# Substitutions in a minibinder against a Mycobacteriaceae esterase

The target was an esterase from Mycobacteriaceae.

Target sequence: MACIAVSVAATAAAGCNSVDPSSLAESGTPVSTSRIPTPSGQYVVQGEILRKYADSGGPSGPLGTPISNELPAPNGGQYTKFQTGVIYWSPRSGAHILSGAIRAAWESNGGPDGPLGYPVSDQRPIPGGSVADFEHGTITDTGGQAHVVTR

Starting binder sequence: DELEDDSLIKLFDVEYPTEEEAKKSVENSKKYIKENGAEEKKMEEKPKRPKDISPGAKLLIAFRFKDPNSGKYKPQKLFKLPNGKYLLAAYPKQ

Structure prediction before any mutation:
Amino acid sequence: MACIAVSVAATAAAGCNSVDPSSLAESGTPVSTSRIPTPSGQYVVQGEILRKYADSGGPSGPLGTPISNELPAPNGGQYTKFQTGVIYWSPRSGAHILSGAIRAAWESNGGPDGPLGYPVSDQRPIPGGSVADFEHGTITDTGGQAHVVTR
Amino acid sequence: DELEDDSLIKLFDVEYPTEEEAKKSVENSKKYIKENGAEEKKMEEKPKRPKDISPGAKLLIAFRFKDPNSGKYKPQKLFKLPNGKYLLAAYPKQ
């Protein structure tokens, strides 16, 4: 069964299923895809997550290689897991990188369904730690201790 | 006019419709890597031409990012394709 010709119906979870029919159908244009071989298998990174991944250095950058295909996320979003972090995407907020204590705190606080919503910025360094912005707040990591501010 | 290397098979690629978008992605990746503690290094030797790239493709940019785990550099290359699109490809560390 051809991966790209797969209908909206559920297909096997292999790399073929990572080409989400809903994102292809909605755009009306082919979604950019890249199949990335890793020691644990081949994974497909696509769409705006692929563009963000490339903008962060791809397999050459700090995220390393993917460890999952694209997976659905609440409220029409998607995410892909990498060796050191994750990229989450939503139609409202775009694709953004999270890792470490900020990712852990966000996911423990309900992730995209939680009070913060989706990330709206990449996680970035600040003096003494790092910070990421979300639809409804901010998480700051200082010394491995996450501080969540909801607004 | 570039050296071919049969062992260079890309791990990753992204196509861009315009040179401006492709170059912006290269600049974004360099900025991101710099902000996250990694070091960029220009390729000092003539870049080798990967076998898995179209014969008519023209190399525009070649650079490397330092892998923090191994301390070795991982190359990236930007090509202009014969079809008018632009391909950014990442390769295994060398």

All structures and binding effects described here were computed, and only experiments could confirm them.

## F12M+S29A+I33L

Binder F12 lay against target S34, I36, L50, Y53, A54 and P59. On the binder's helix, S29 shared a backbone hydrogen bond with target D55, and I33 touched target G61 and P62.

The variant far outperformed the starting design in silico and became the baseline. M12 exchanged target S34 for G58, A29 kept the backbone bond, and L33 moved to target G57. Binder D13 gained a hydrogen bond to target S34. Flexible methionine may have suited the largely nonpolar patch, although no substitution was tested alone.

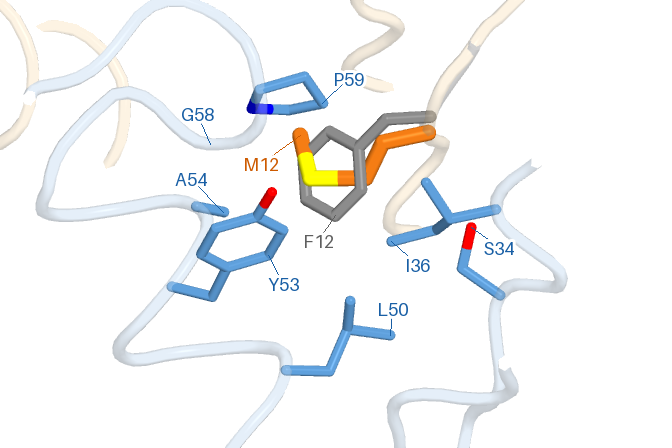
F12M near target I36, L50, Y53 and P59, with the old side chain gray, the new one orange and target residues blue. Here and below, any dashes link polar atoms that lie close in one sampled model; the text goes by what most predictions agree on, which may be fewer bonds.

## L33S

Binder L33 rested against target G57. Serine here underperformed in silico. It only grazed the target, binder A29 lost its packing against target D55, and hydrogen bonds from binder D13 and N28 disappeared. Leucine's nonpolar bulk probably helped seat the helix.

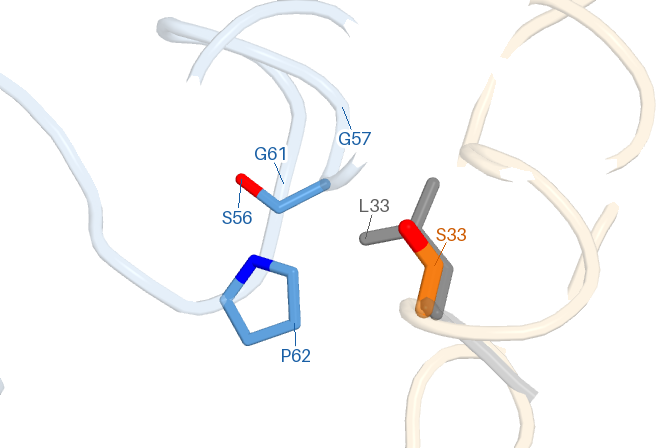
L33S near target S56, G57, G61 and P62, with the old binder overlaid on the new pose.

## A29V+K74D+L88V

Binder A29 contacted target D55, binder K74 touched target S60, and binder L88 had no lasting contact. In silico, the combination underperformed by a wide margin. V29 and D74 kept their partners, but binder D13 lost its hydrogen bonds to target S34, and binder L33 shifted to target P62. Branching at position 29 or charge reversal at 74 may have disturbed the fit.

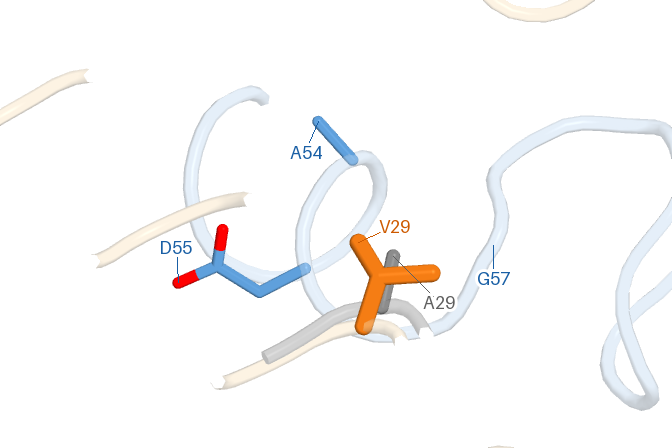
A29V beside target A54, D55 and G57.

## V14T+D67S+K74M

Binder V14 touched target L50, while binder K74 and, faintly, D67 met target S60. This variant also greatly underperformed in silico. T14 contacted target A54 instead, S67 made no regular contact, and M74 added target P59. Binder D13 and N28 lost hydrogen bonds. Threonine's hydroxyl may have been a poor partner for leucine, though its effect was not isolated.

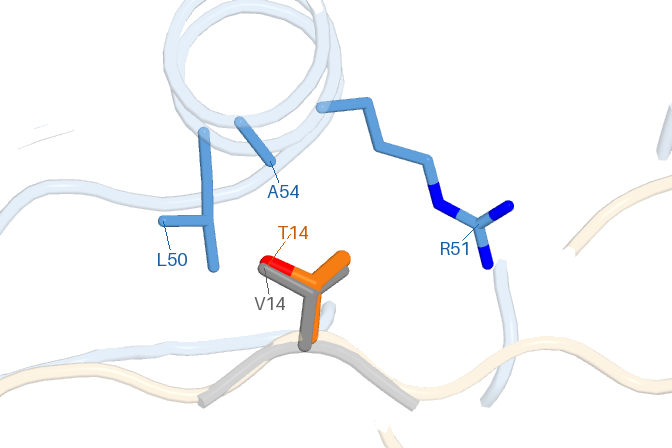
V14T near target L50, R51 and A54, with the old binder overlaid on the new pose.

## D13E+E39K+Q94N

Binder D13 hydrogen-bonded to target S34 through both backbone and side chain, whereas binder loop residues E39 and Q94 had no persistent partners.

The variant outperformed the baseline in silico and replaced it. E13 retained only the backbone bond, the loop positions stayed unengaged, and binder E15 gained a backbone bond to target S32. Better pairing along the target's strand was a plausible cause, but no single substitution could be credited.

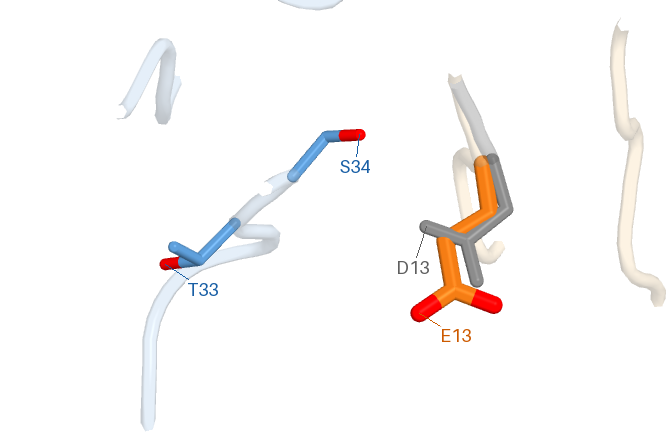
D13E beside target T33 and S34.

## Q76H

Binder Q76 hydrogen-bonded to the backbone of target G57. Histidine underperformed severely in silico. The bond vanished, as did the contact between binder A90 and target P59. The shorter, stiffer side chain probably could not place a donor where glutamine's amide had reached.

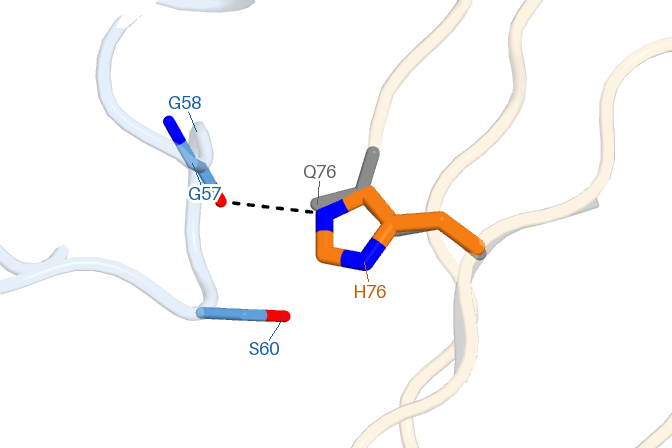
Q76H near target G57, G58 and S60.

## V14I+A29I+Y32H

Binder V14 and A29 met target L50 and D55 respectively, and binder Y32 lay across target S56, P62 and I97. The result was a large underperformance in silico. The binder adopted another pose, in which I14 still reached target L50 but I29 and H32 only brushed the surface. Crowding at 29 or a smaller ring at 32 may have unseated the helix.

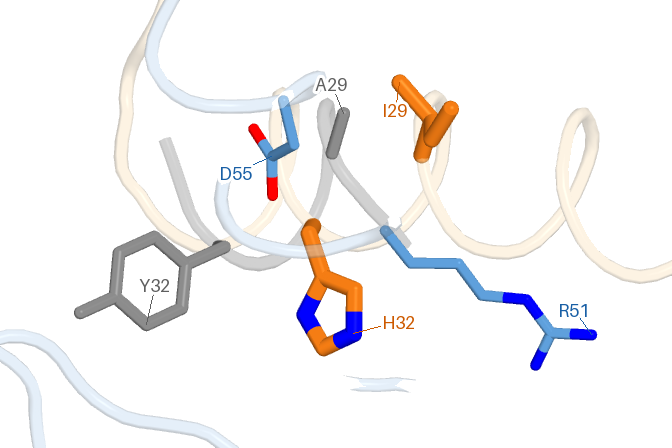
Y32H and A29I near target R51 and D55, with the old binder overlaid on the new pose.

## Y16F

Binder Y16 lay against target R51. With phenylalanine there, the design underperformed in silico. The ring still met the arginine, so the contacts did not explain the result, though it suggested a role for tyrosine's hydroxyl.

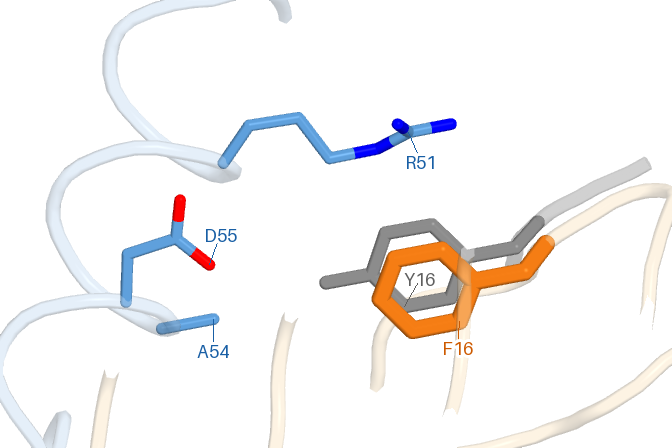
Y16F near target R51, A54 and D55.

## Y16Q

The same binder tyrosine, adjoining target R51, was changed to glutamine. This variant heavily underperformed the baseline in silico, and no reliable binding arrangement emerged. An aromatic ring offers arginine a broad face, and losing it may have cost more than losing the hydroxyl alone.

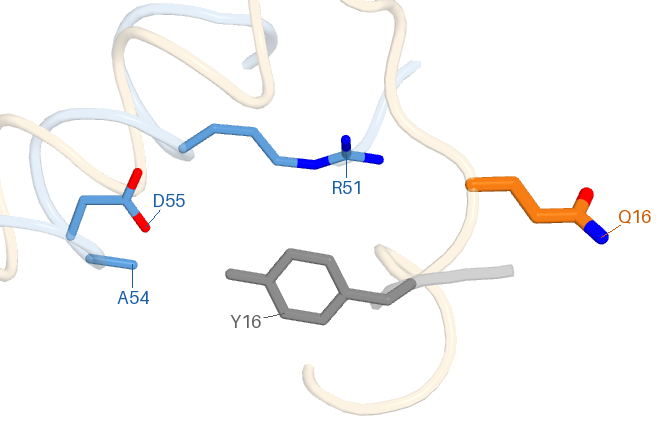
Y16Q near target R51, A54 and D55, with the variant overlaid on the earlier pose.

## E13L+A29N+Y32W

Binder E13 and A29 made backbone bonds to target S34 and D55 respectively, while binder Y32 covered target S56, P62 and I97. Together the substitutions markedly underperformed in silico. The binder's placement was too uncertain to assign contacts. Larger side chains at both helix positions may have obstructed a close approach.

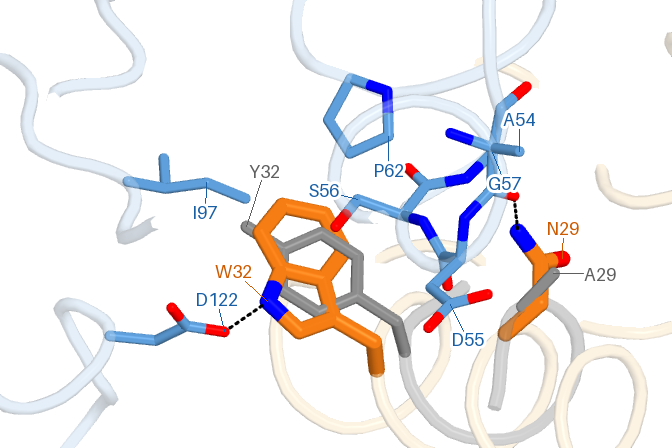
Y32W and A29N near target D55, S56, P62 and I97.

## A29G

Binder A29 nestled against target D55, with their backbones hydrogen-bonded. Glycine underperformed sharply in silico. The backbone bond survived, but the packing was lost, along with the hydrogen bond from binder N28 to the same aspartate. Alanine's methyl group likely filled a small space, and glycine may also have loosened the helix.

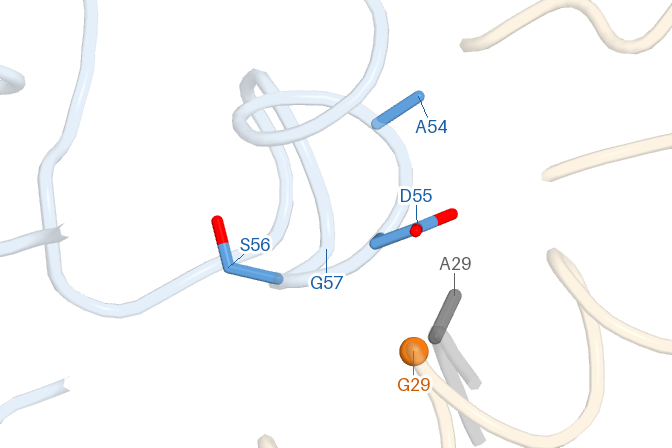
A29G beside target A54, D55, S56 and G57.

## M12Q+S25N+E35R

Binder M12 occupied the patch around target L50 and Y53, binder S25 hydrogen-bonded to target D55, and binder E35 had no regular partner. The variant far underperformed in silico and yielded no dependable pose. Burying a polar amide in the nonpolar patch was one possible cause, inseparable from the other changes.

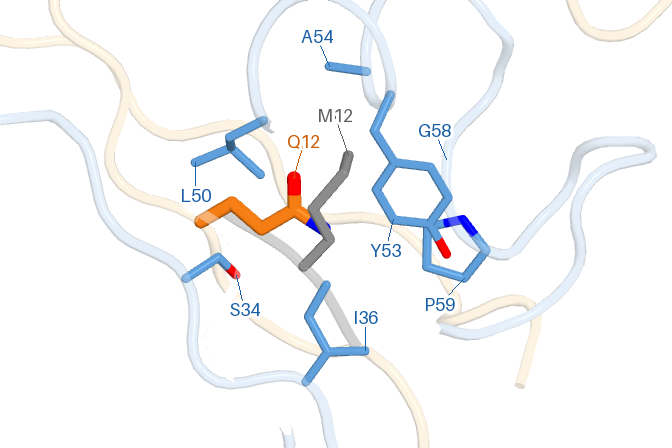
M12Q near target I36, L50, Y53 and P59, with the variant overlaid on the earlier pose.

## E21D+A29I+K74R

Binder E21 skimmed target R51, while binder A29 and K74 contacted target D55 and S60 respectively. In silico, this set underperformed substantially. R74 gained a hydrogen bond to target S60, but D21 was disengaged, I29 lost the backbone bond, and binder A90 left target P59. Bulky isoleucine may have held the helix away, although it was never tested alone.

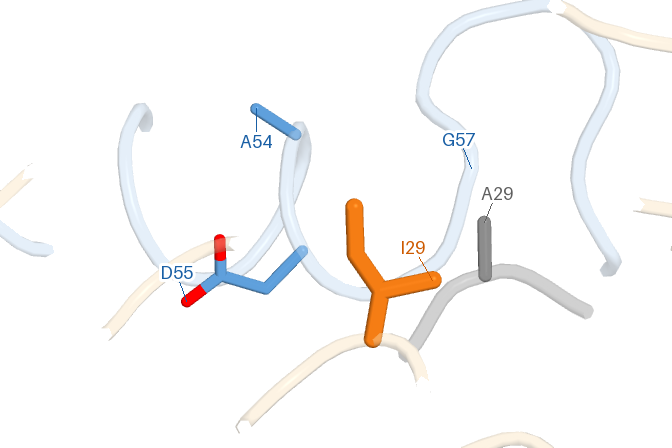
A29I beside target A54, D55 and G57.

## P92R

Binder P92, in the last strand, had no sustained target contact. Arginine outperformed it in silico, and this variant became the baseline. R92 made no lasting contact either, but binder D67 settled against target S60, binder P68 met target G61, and binder N69 hydrogen-bonded to that glycine's backbone. The benefit seemed indirect: removing proline's backbone constraint may have let the binder's loop move closer.

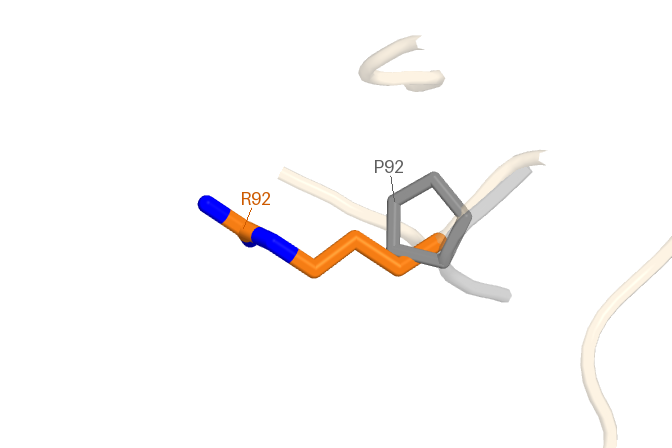
P92R, with no target residue close enough to be drawn.

## E21K+N28K+Y32K

Binder E21 now lacked a regular partner, binder N28 hydrogen-bonded to target D55, and binder Y32 spanned target S56, P62 and I97. The lysine variant underperformed greatly in silico. The pose changed, leaving K28 and K32 without stable contacts. Added positive charge apparently could not replace a well-placed amide and ring, even near an aspartate.

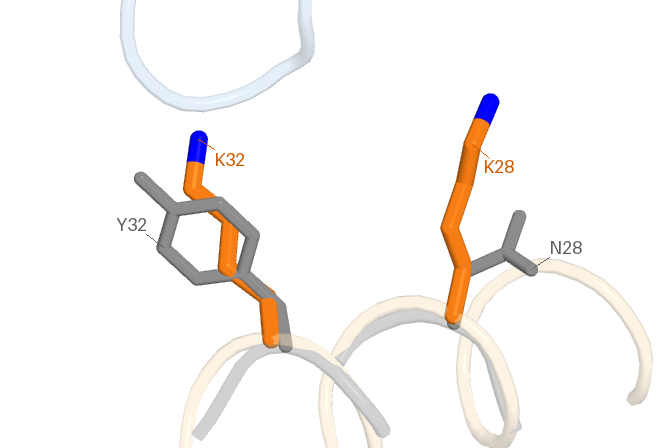
Y32K and N28K, with the old binder overlaid on the new pose and no target residue close enough to be drawn.

## V14I+Y32P+L33V

Binder V14 touched target L50, binder Y32 covered target S56, P62 and I97, and binder L33 met target G57. The variant underperformed in silico by a large margin. I14 added target R51 and A54, but P32 and V33 disengaged, and binder E15 lost its backbone bond to target R51. Proline removed the aromatic ring and probably distorted the helix.

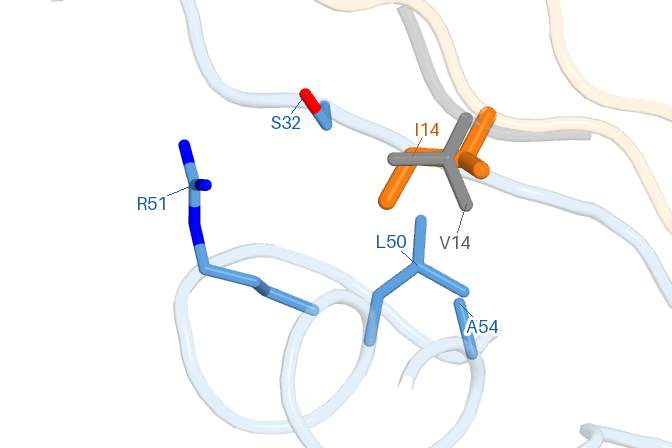
V14I near target S32, L50, R51 and A54.

## What the predictions favored

The best design carried F12M+D13E+S29A+I33L+E39K+P92R+Q94N. It far outperformed the start in silico, with a confidently predicted interface.

Final binder sequence: DELEDDSLIKLMEVEYPTEEEAKKSVENAKKYLKENGAKEKKMEEKPKRPKDISPGAKLLIAFRFKDPNSGKYKPQKLFKLPNGKYLLAAYRKN

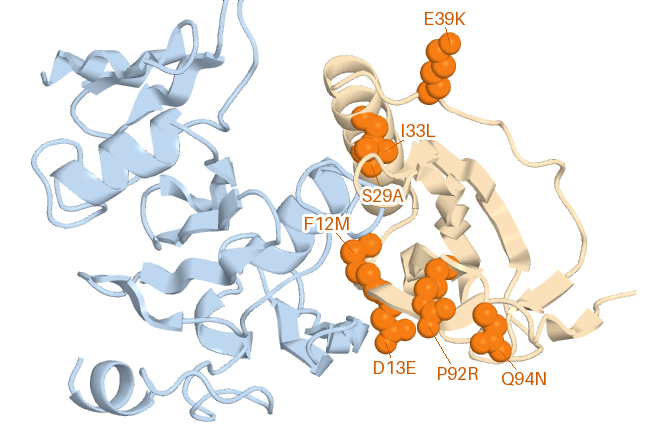
The final complex, with the target pale blue, the binder pale orange and side chains that differ from the start as orange spheres.

Along the binder's second strand, the predictions favored nonpolar M12 and V14 against the patch around target L50, and tyrosine at 16 against target R51. Backbone hydrogen bonds from binder positions 13 and 15 secured this edge.

On the binder's helix, they favored alanine at 29, with S25 and N28 donating hydrogen bonds to target D55. Binder Y32 supplied an aromatic surface for target P62 and I97, and binder L33 a nonpolar one for target G57. The target's loop from G57 to G61 was best served by backbone-binding amides at binder 76 and 69, with arginine at 92 apparently helping indirectly.

Single substitutions argued against phenylalanine or glutamine at binder position 16, glycine at 29, serine at 33 and histidine at 76. Combined substitutions argued, less conclusively, against polar residues at 12 or 14, bulky ones at 29, and replacing the tyrosine at 32.